# Nanobody substitutions at the surface of a bacterial peroxiredoxin

The target is a thioredoxin-dependent peroxiredoxin from an unclassified bacterium, a member of an enzyme family that reduces peroxides.

Target sequence, possibly one domain of the protein: MYCSNSAREAFAMSSKTKLKAGMQAPDFTAADANGREYSLEQLRGRKSAALVFLRYAGCPICQLSLQQLKNAHAEFEARNAQVMAFVQSPAQTLLQSGVVSAFPFPIIPDPDERIYKLFGVGSGGLGALLAPRTLQRGIQATLKGHKQGKLEGNTWQLPGDFIVDPQGVLKLARVGRDMGDNLSPDKLLSYL

Starting nanobody: QVQLQESGGGLVQAGDSLRLSCAASGRISSNYELGWFRQAPGKEREFVAGIRVSDDSTHYADFVKGRFTISRDNVKNTVYLQMNSLKPEDTAVYYCAAARINGGDSPRMFTVYWGQGTQVTVSS

Predicted structure:
């Protein structure tokens, strides 16, 4: 049902612009599994943010990505950047698995996909699942000992990578083309 | 556990339309996506189109550019690929696929089933 005789109410879509470099990043407030709050406003004037959208904690490819970010943590610190990783796993899953204490950056549960939607990080499908990079990253993760865990959230969720400078401006805004398509830490660092 | 049978391939001329069908037997739960891949001689298999069982949302490869439409009939457990404005570059074997992502109870990260393929040949 329309609010007016005009069928223009569907144009709420025309006010939603895909995020691009140069735009102001949408702000958010979100808590890690221990309830510590994070926001882009807290970083304003102080730090850049590297926002890494993963899928869920039990995903082997996501576990590999988290380990790679951990291995590069000192380089993000040297560039005065706060890494924040987002997963669809609820906070209790993160606490029970020990994931919260294993990484030097916050892992933010977003089981309702509110922040995913705010940044436009949506779903893939069959092509994303069976893409060569997804298959290769899955094999790599398995060889590194990461095992498929509990499914949480939208299992078809794509990853994403965003860099926000201290003025709140996006330096990088991308949604992965397949389920293995997060940027490497070296590539993320190149925007900082 | 799932069997897929393609049909509807054939020889057509450029500009023609063709409709492929894929009949699925066995249990297709809501966490599957069904779809189509193709493989031309000397090329790697590539994604064409997919449809999510849970909500009928669709995904298309960039090269489709609105020429192909995927749909399904949930009563018949059948997936269709309507191919319009066919070009010689669309010549390939078209494969039906069904896939889902497994939970932690499974030894595999995902399950995929393939059909045997149907040839589509587009003459100029």
């Amino acid at each position: 049902m329309y609010c007016s005789n005009s069928a223009r109410e569907a144009f709420a879509m025309s006010s939603k612009t895909k995020l691009k470099a140069g735009m102001q990043a949408p702000d958010f407030t979100a808590a890690d599994a221990n309830g510590r709050e994070y926001s882009l406003e807290q970083l304003r004037g102080r730090k850049s943010a590297a926002l890494v959208f993963l899928r869920y904690a039990g995903c082997p490819i996501c576990q590999l990505s988290l380990q790679q970010l951990k291995n590069a943590h000192a380089e993000f610190e040297a560039r005065n950047a706060q890494v924040m990783a987002f997963v669809q796993s609820p906070a209790q899953t993160l606490l029970q698995s020990g994931v919260v204490s294993a990484f030097p950056f916050p892992i933010i549960p977003d089981p309702d996909e509110r922040i995913y939607k705010l940044f436009g990080v949506g779903s893939g499908g069959l092509g994303a699942l069976l893409a060569p990079r997804t298959l290769q990253r899955g094999i790599q993760a398995t060889l590194k000992g990461h095992k498929q865990g509990k499914l949480e959230g939208n299992t078809w969720q794509l990853p994403g990578d965003f860099i926000v400078d201290p003025q709140g401006v996006l330096k990088l805004a991308r949604v992965g083309r397949d389920m293995g398509d997060n940027l490497s830490p070296d590539k993320l660092l190149s925007y900082l | 556990q799932v069997q897929l049978q393609e049909s509807g391939g054939g020889l057509v001329q450029a500009g023609d339309s063709l409709r492929l069908s894929c009949a699925a037997s066995g249990r297709i739960s809501s966490n599957y996506e069904l779809g189509w891949f193709r493989q031309a001689p000397g090329k790697e298999r590539e994604f064409v189109a997919g449809i999510r069982v849970s909500d009928d949302s669709t995904h298309y490869a960039d090269f489709v550019k609105g020429r192909f439409t995927i749909s399904r009939d949930n009563v018949k457990n059948t997936v269709y690929l309507q191919m319009n404005s066919l070009k010689p570059e669309d010549t390939a074997v078209y494969y039906c696929a069904a896939a889902r992502i497994n939970g932690g109870d499974s030894p595999r990260m995902f399950t995929v089933y393939w059909g045997q393929g149907t040839q589509v040949t587009v003459s100029s």

Numbering runs sequentially along each chain, with no antibody scheme. The target site combines nonpolar helical residues, including Pro60, Ile61, Leu126, Leu129, Leu130 and Leu135, with loops that carry Gly124, Gly125, Gln148 to Leu151, Thr155 and Trp156. All structures and binding effects here are computed, and experiments might give different results.

Each variant is compared with the parent sequence, the best design up to that point. Substitutions are always in the binder.

## Arg52Trp

Arg52Trp, in CDR2, makes predicted affinity fall sharply. The arginine hydrogen-bonds to the backbone of target Gly124 and lies against target Trp156. Tryptophan keeps the Trp156 contact but loses the bond, and binder His59 also leaves Gly124. An aromatic ring appears to be a poor replacement for this polar link.

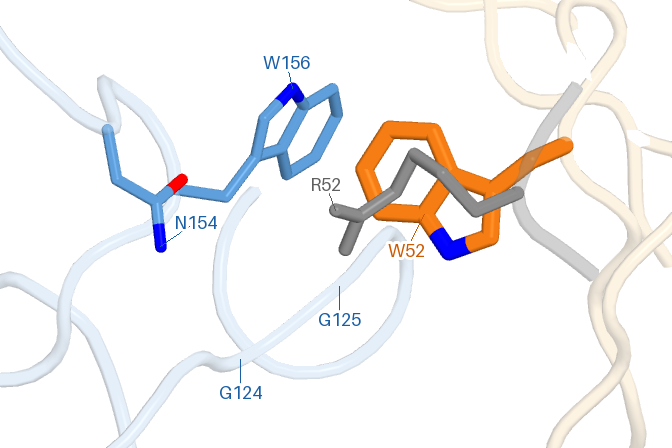
Arg52Trp, with the old side chain in gray, the new one in orange, and target Gly124, Gly125, Asn154 and Trp156 in blue. Each close-up shows one of several predicted models, with close polar atoms joined by dashes; the text counts only contacts that most of the models share.

## Tyr32Phe, Asn102Leu and Gly103Leu

With Tyr32Phe in CDR1 and Asn102Leu and Gly103Leu in CDR3, predicted affinity falls steeply. In the parent, Tyr32 grazes target Trp156, while Asn102 and Gly103 brush the target loop at Gln148 and Leu151. The variant cannot be placed reliably on the target. Leucines may crowd this part of CDR3, but the three effects are inseparable.

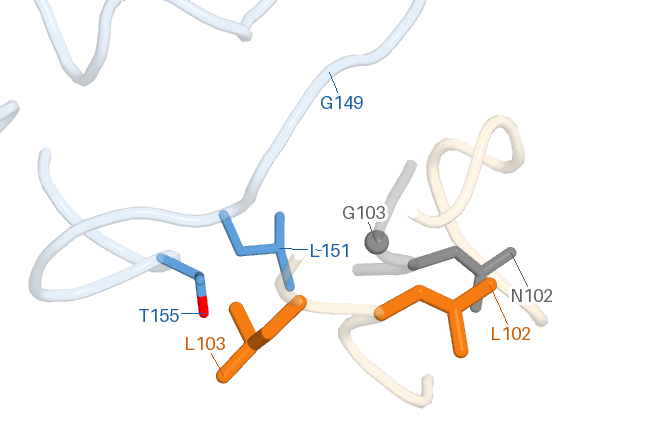
Asn102Leu and Gly103Leu, overlaid on the parent's pose, near target Gly149, Leu151 and Thr155.

## Phe110Ile

Phe110Ile, in CDR3, leaves predicted affinity about the same. Phenylalanine reaches target Leu129, Leu130 and Leu135, whereas isoleucine meets only Leu129. The ring's wider coverage seems to add little over a smaller hydrophobic group. The parent sequence is retained.

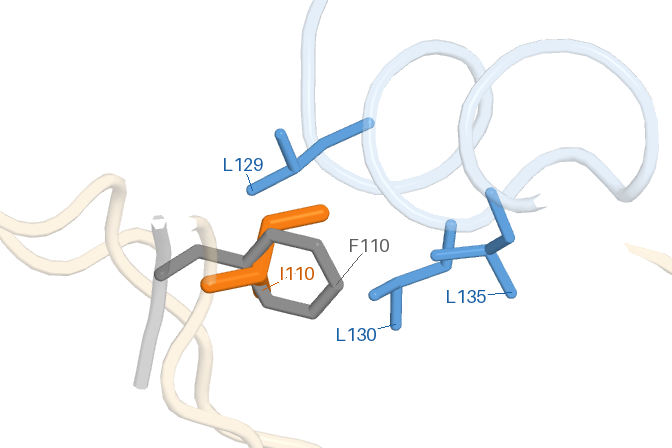
Phe110Ile beside target Leu129, Leu130 and Leu135.

## Gly104Glu

With Gly104Glu in CDR3, predicted affinity rises. The main-chain hydrogen bond to target Gly149 survives, and the new side chain rests against target Gly149 and Lys150. The added surface, and perhaps attraction between glutamate and lysine, may explain the gain. Glu104 is carried forward.

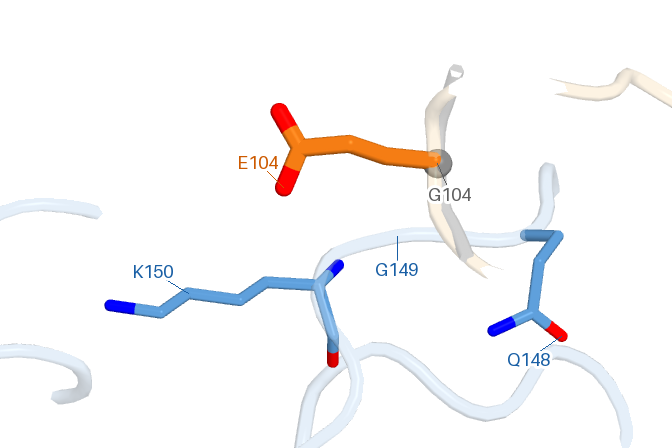
Gly104Glu with target Gln148, Gly149 and Lys150.

## Asn31Trp, Asn102Tyr and Gly103Tyr

Combining Asn31Trp in CDR1 with Asn102Tyr and Gly103Tyr in CDR3 brings a large fall in predicted affinity. In the parent, Asn31 skims target Trp156, Asn102 makes a backbone hydrogen bond with target Gln148, and Gly103 lightly meets the same loop. No dependable complex emerges for the variant. The aromatic rings may need more room than is available, though none is tested alone.

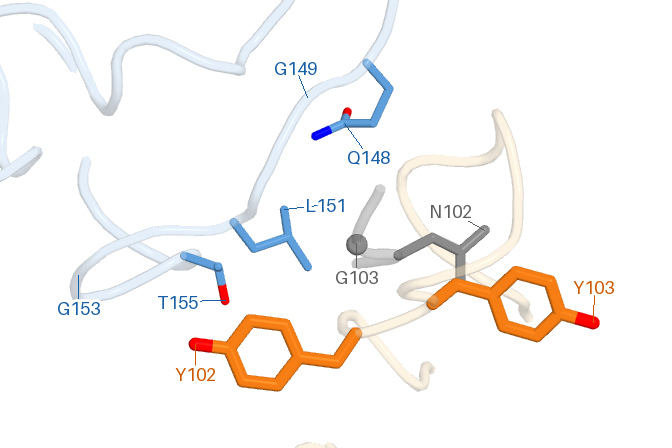
Asn102Tyr and Gly103Tyr near target Gln148, Gly149, Leu151 and Thr155.

## Gly35Trp

Gly35Trp, at the end of CDR1, sends predicted affinity far below the parent's. Glycine makes only marginal contact with target Leu126, and the variant's binding geometry is uncertain. Binder Glu33, Phe37 and Phe47 already surround that leucine, so an indole ring probably takes the space it needs.

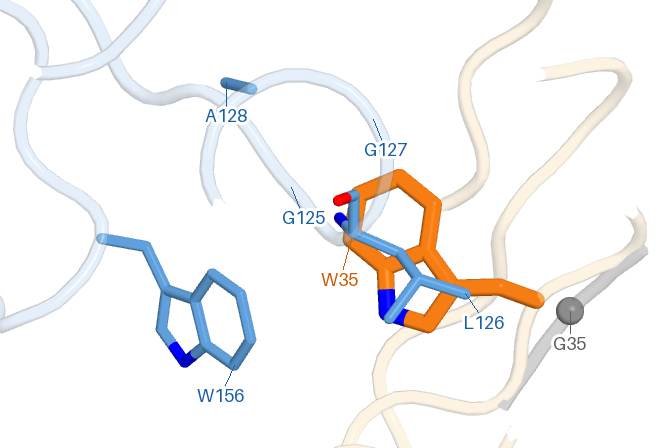
Gly35Trp, overlaid on the parent's pose, with target Gly125, Leu126, Gly127 and Trp156.

## His59Val, Asn102Thr and Met109Tyr

When His59Val in CDR2 joins Asn102Thr and Met109Tyr in CDR3, predicted affinity falls heavily. In the parent, His59 contacts target Gly124, Asn102 bonds to target Gln148, and Met109 nestles against target Pro60, Ile61 and Gly138. A rigid tyrosine might fit that patch less well than flexible methionine, but without a trustworthy structure or separate substitutions the cause stays open.

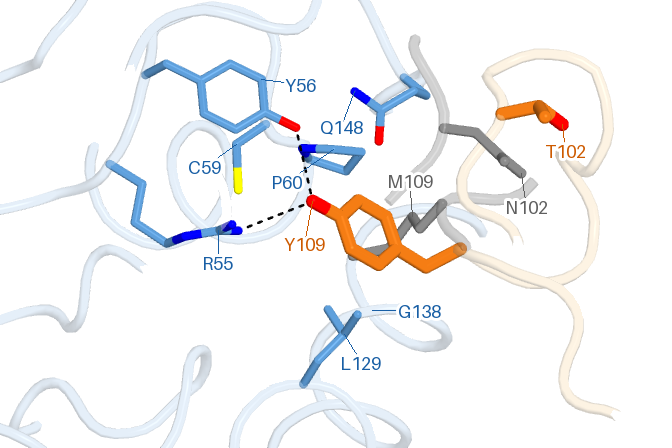
Met109Tyr and Asn102Thr with target residues including Pro60, Gly138 and Gln148.

## Ser29Pro, Ile101Val and Asn102Ala

When Ser29Pro in CDR1 joins Ile101Val and Asn102Ala in CDR3, predicted affinity rises. Position 29 has no stable target contact before or after. Ile101 touches target Leu129, Thr155, Trp156 and Met179, of which valine keeps only Thr155. Ala102 gives up the hydrogen bond to target Gln148 and merely brushes Gln148 and Leu151. Elsewhere, binder Ala99 gains contact with target Leu130, while binder Glu104 loses its main-chain bond to target Gly149.

These mostly reduced contacts do not explain the gain. Smaller side chains may let CDR3 settle differently, or proline may stiffen CDR1. All three substitutions enter the parent sequence.

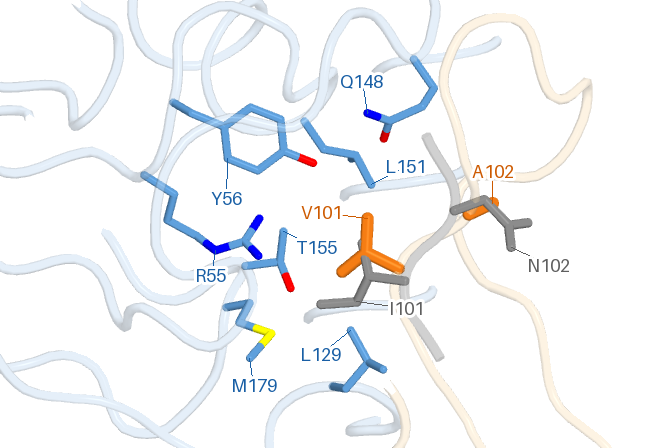
Ile101Val and Asn102Ala among target Leu129, Gln148, Leu151, Thr155 and Met179.

## His59Val and Phe110Thr

Pairing His59Val with Phe110Thr makes predicted affinity fall steeply. The parent's His59 lies over target Gly124 and Gly125, and its Phe110 meets target Leu129, Thr134 and Leu135. The variant's contacts are unresolved. Threonine may be too polar for the leucine patch, but His59Val appears in a second poor variant here and could also be responsible.

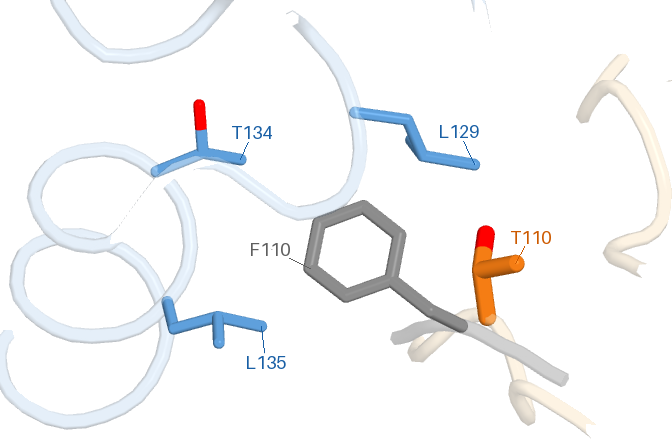
Phe110Thr, overlaid on the parent's pose, by target Leu129, Thr134 and Leu135.

## Gly35Asp

Gly35Asp produces a large fall in predicted affinity. Glycine sits just within reach of target Leu126, while the aspartate variant has no well-defined placement. Aspartate is much smaller than tryptophan, but it still adds volume and would probably bury a charge beside a nonpolar side chain.

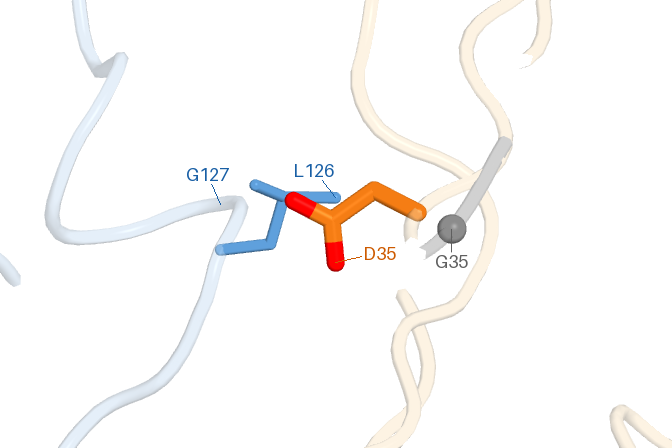
Gly35Asp, overlaid on the parent's pose, next to target Leu126 and Gly127.

## Gly35His

With Gly35His, predicted affinity again falls sharply. Glycine's slight contact with target Leu126 gives way to an uncertain complex. Since tryptophan, aspartate and histidine differ so much in chemistry, their shared result most likely reflects a lack of room.

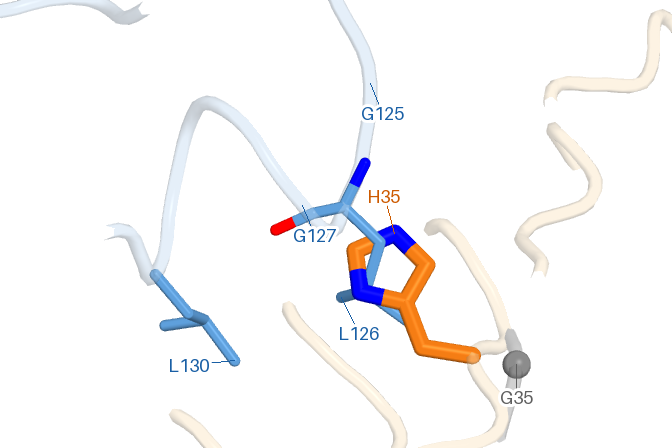
Gly35His, overlaid on the parent's pose, near target Gly125, Leu126, Gly127 and Leu130.

## Pro107Gly and Phe110Ile

Pro107Gly and Phe110Ile, both in CDR3, together make predicted affinity rise. Neither residue at 107 engages the target consistently. Isoleucine keeps target Leu129 and releases Thr134 and Leu135, and binder His59 loses contact with target Gly124, so the contacts offer no explanation. Phe110Ile alone is neutral in the starting design, which suggests a role for added loop freedom at 107, although the background has since changed. Both substitutions are carried forward.

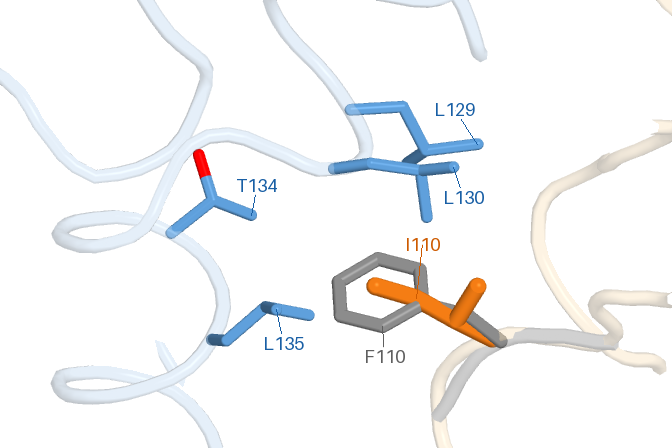
Phe110Ile with target Leu129, Leu130, Thr134 and Leu135.

## Asn31His

After Asn31His, predicted affinity is essentially unchanged. Both side chains only graze target Trp156, so this CDR1 position appears to contribute little with either. The parent sequence keeps Asn31.

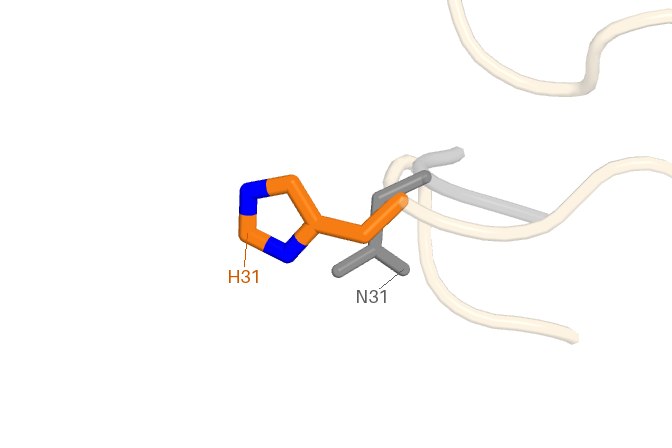
Asn31His, with no target residue near enough to be drawn.

## Ala102Gln

Ala102Gln causes a steep fall in predicted affinity. Alanine lightly touches target Gln148 and Leu151, and the glutamine variant has no reliable bound arrangement. This isolates position 102: asparagine and alanine are accommodated, but the longer glutamine apparently is not. Restricted space would also fit the earlier combinations containing leucine, tyrosine or branched threonine here.

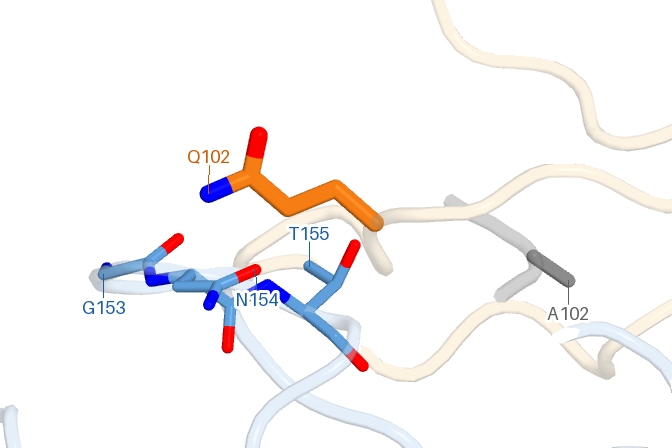
Ala102Gln, overlaid on the parent's pose, near target Gly153, Asn154 and Thr155.

## Ala99Val and Val101Ile

With Ala99Val and Val101Ile in CDR3, predicted affinity falls a long way. The parent's Ala99 sits against target Leu130, and its Val101 against target Leu151 and Thr155. The new contacts cannot be assigned with confidence. Earlier parents accommodate Ile101, so crowding from Val99, alone or with the isoleucine, is the likelier cause.

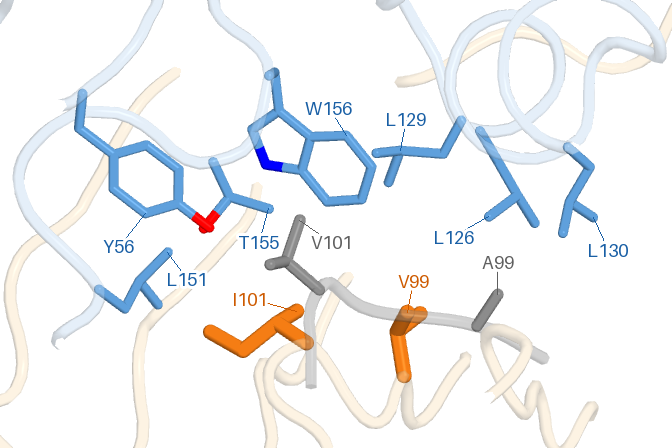
Ala99Val and Val101Ile among target Leu126, Leu129, Leu130, Leu151 and Thr155.

## Val101Ser

Val101Ser holds predicted affinity roughly level. Serine maintains contact with target Thr155 and loses target Leu151, suggesting that hydrophobic bulk is dispensable at this position. Val101 stays in the parent sequence.

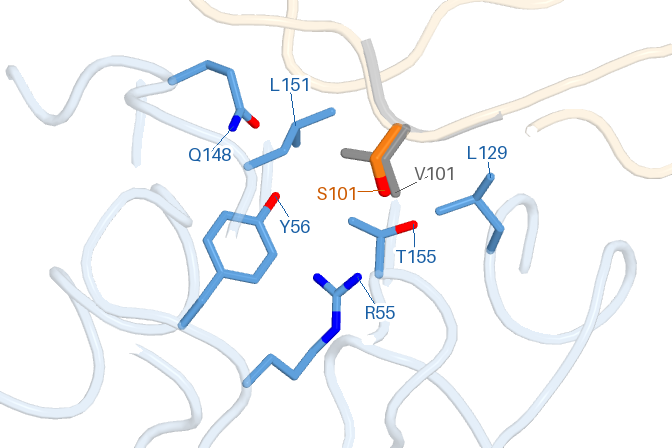
Val101Ser with target residues including Leu129, Leu151 and Thr155.

## Asn31Ile, Arg52Tyr and Ile110Val

Asn31Ile, Arg52Tyr and Ile110Val, one in each CDR, make predicted affinity fall sharply. In the parent, Asn31 skims target Trp156, Arg52 leans on that ring and bonds to target Gly124, and Ile110 meets target Leu129. The variant's orientation is uncertain. Losing arginine is a plausible cause given Arg52Trp, but the other substitutions may contribute.

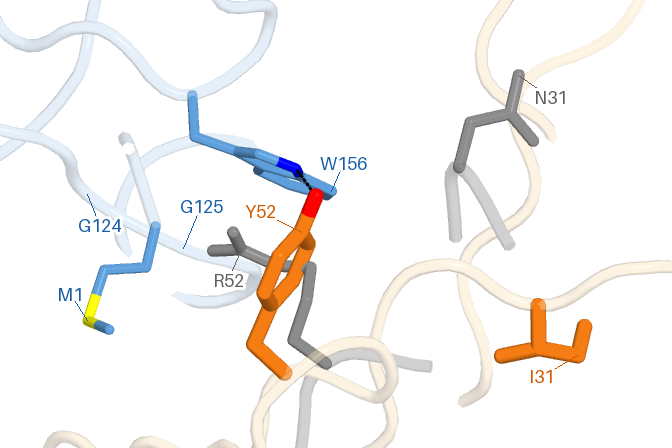
Arg52Tyr and Asn31Ile near target Gly124, Gly125 and Trp156.

## Leu34Thr

Leu34Thr, in CDR1, makes no clear difference to predicted affinity. Either residue has only a glancing contact with target Leu126. Binder His59 regains contact with target Gly124 without evident benefit, and the substitution is not adopted.

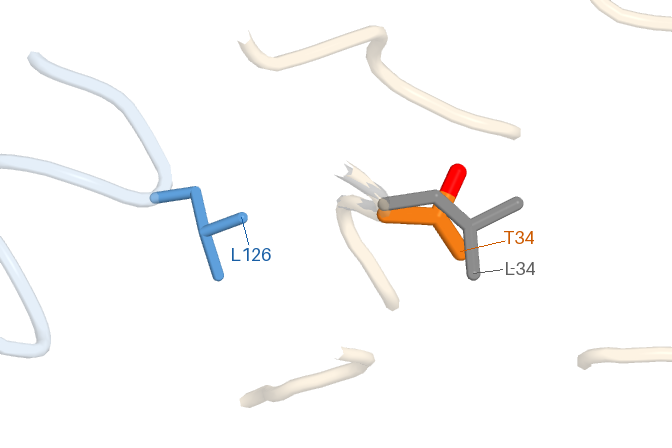
Leu34Thr beside target Leu126.

## The resulting design

The best design carries Ser29Pro, Ile101Val, Asn102Ala, Gly104Glu, Pro107Gly and Phe110Ile. Its predicted affinity is far above that of the starting nanobody, and its interface is modelled with confidence.

Final sequence: QVQLQESGGGLVQAGDSLRLSCAASGRIPSNYELGWFRQAPGKEREFVAGIRVSDDSTHYADFVKGRFTISRDNVKNTVYLQMNSLKPEDTAVYYCAAARVAGEDSGRMITVYWGQGTQVTVSS

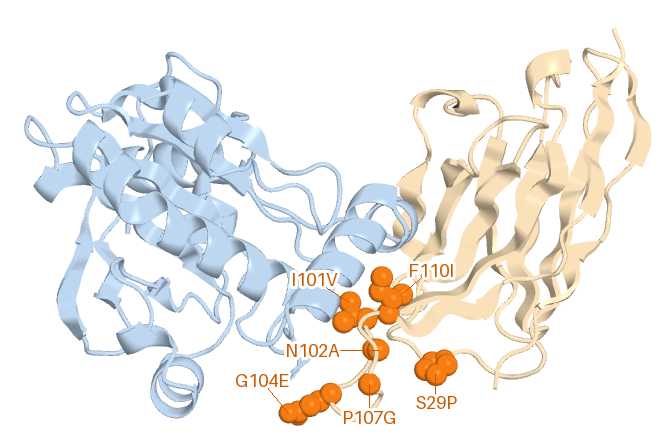
The whole final complex, with the target in pale blue, the binder in pale orange and side chains that differ from the start as orange spheres.

## What the target wants from a binder

The predictions favor a hydrophobic surface around target Leu126 and Leu130. Binder framework residues Phe37 and Phe47 meet Leu126, while Phe37, Ala99, Val112 and Trp114 meet Leu130. Binder Glu33 hydrogen-bonds to the backbone of target Leu126, and binder Met109 covers target Pro60, Ile61 and Gly138. None of these binder residues is varied alone, so their importance is inferred mainly from contacts.

Facing the target's loops, the predictions favor arginine at binder position 52, where it bonds to the backbone of target Gly124, and glutamate at 104, against target Gly149 and Lys150. They also favor compact residues in the binder: glycine at 35, alanine at 102 and probably at 99, and valine or serine at 101. At 110, either isoleucine or phenylalanine supplies a nonpolar partner for target Leu129. Binder Pro29 and Gly107 accompany gains without steady target contacts, and are supported only in combination.

The changes to avoid, by these predictions, are added bulk at 35, an aromatic replacement for Arg52 and a long side chain at 102. Enlarging Ala99 or Gly103, or introducing Val59, Tyr109 or Thr110, is also suspect, although each appears only alongside other substitutions.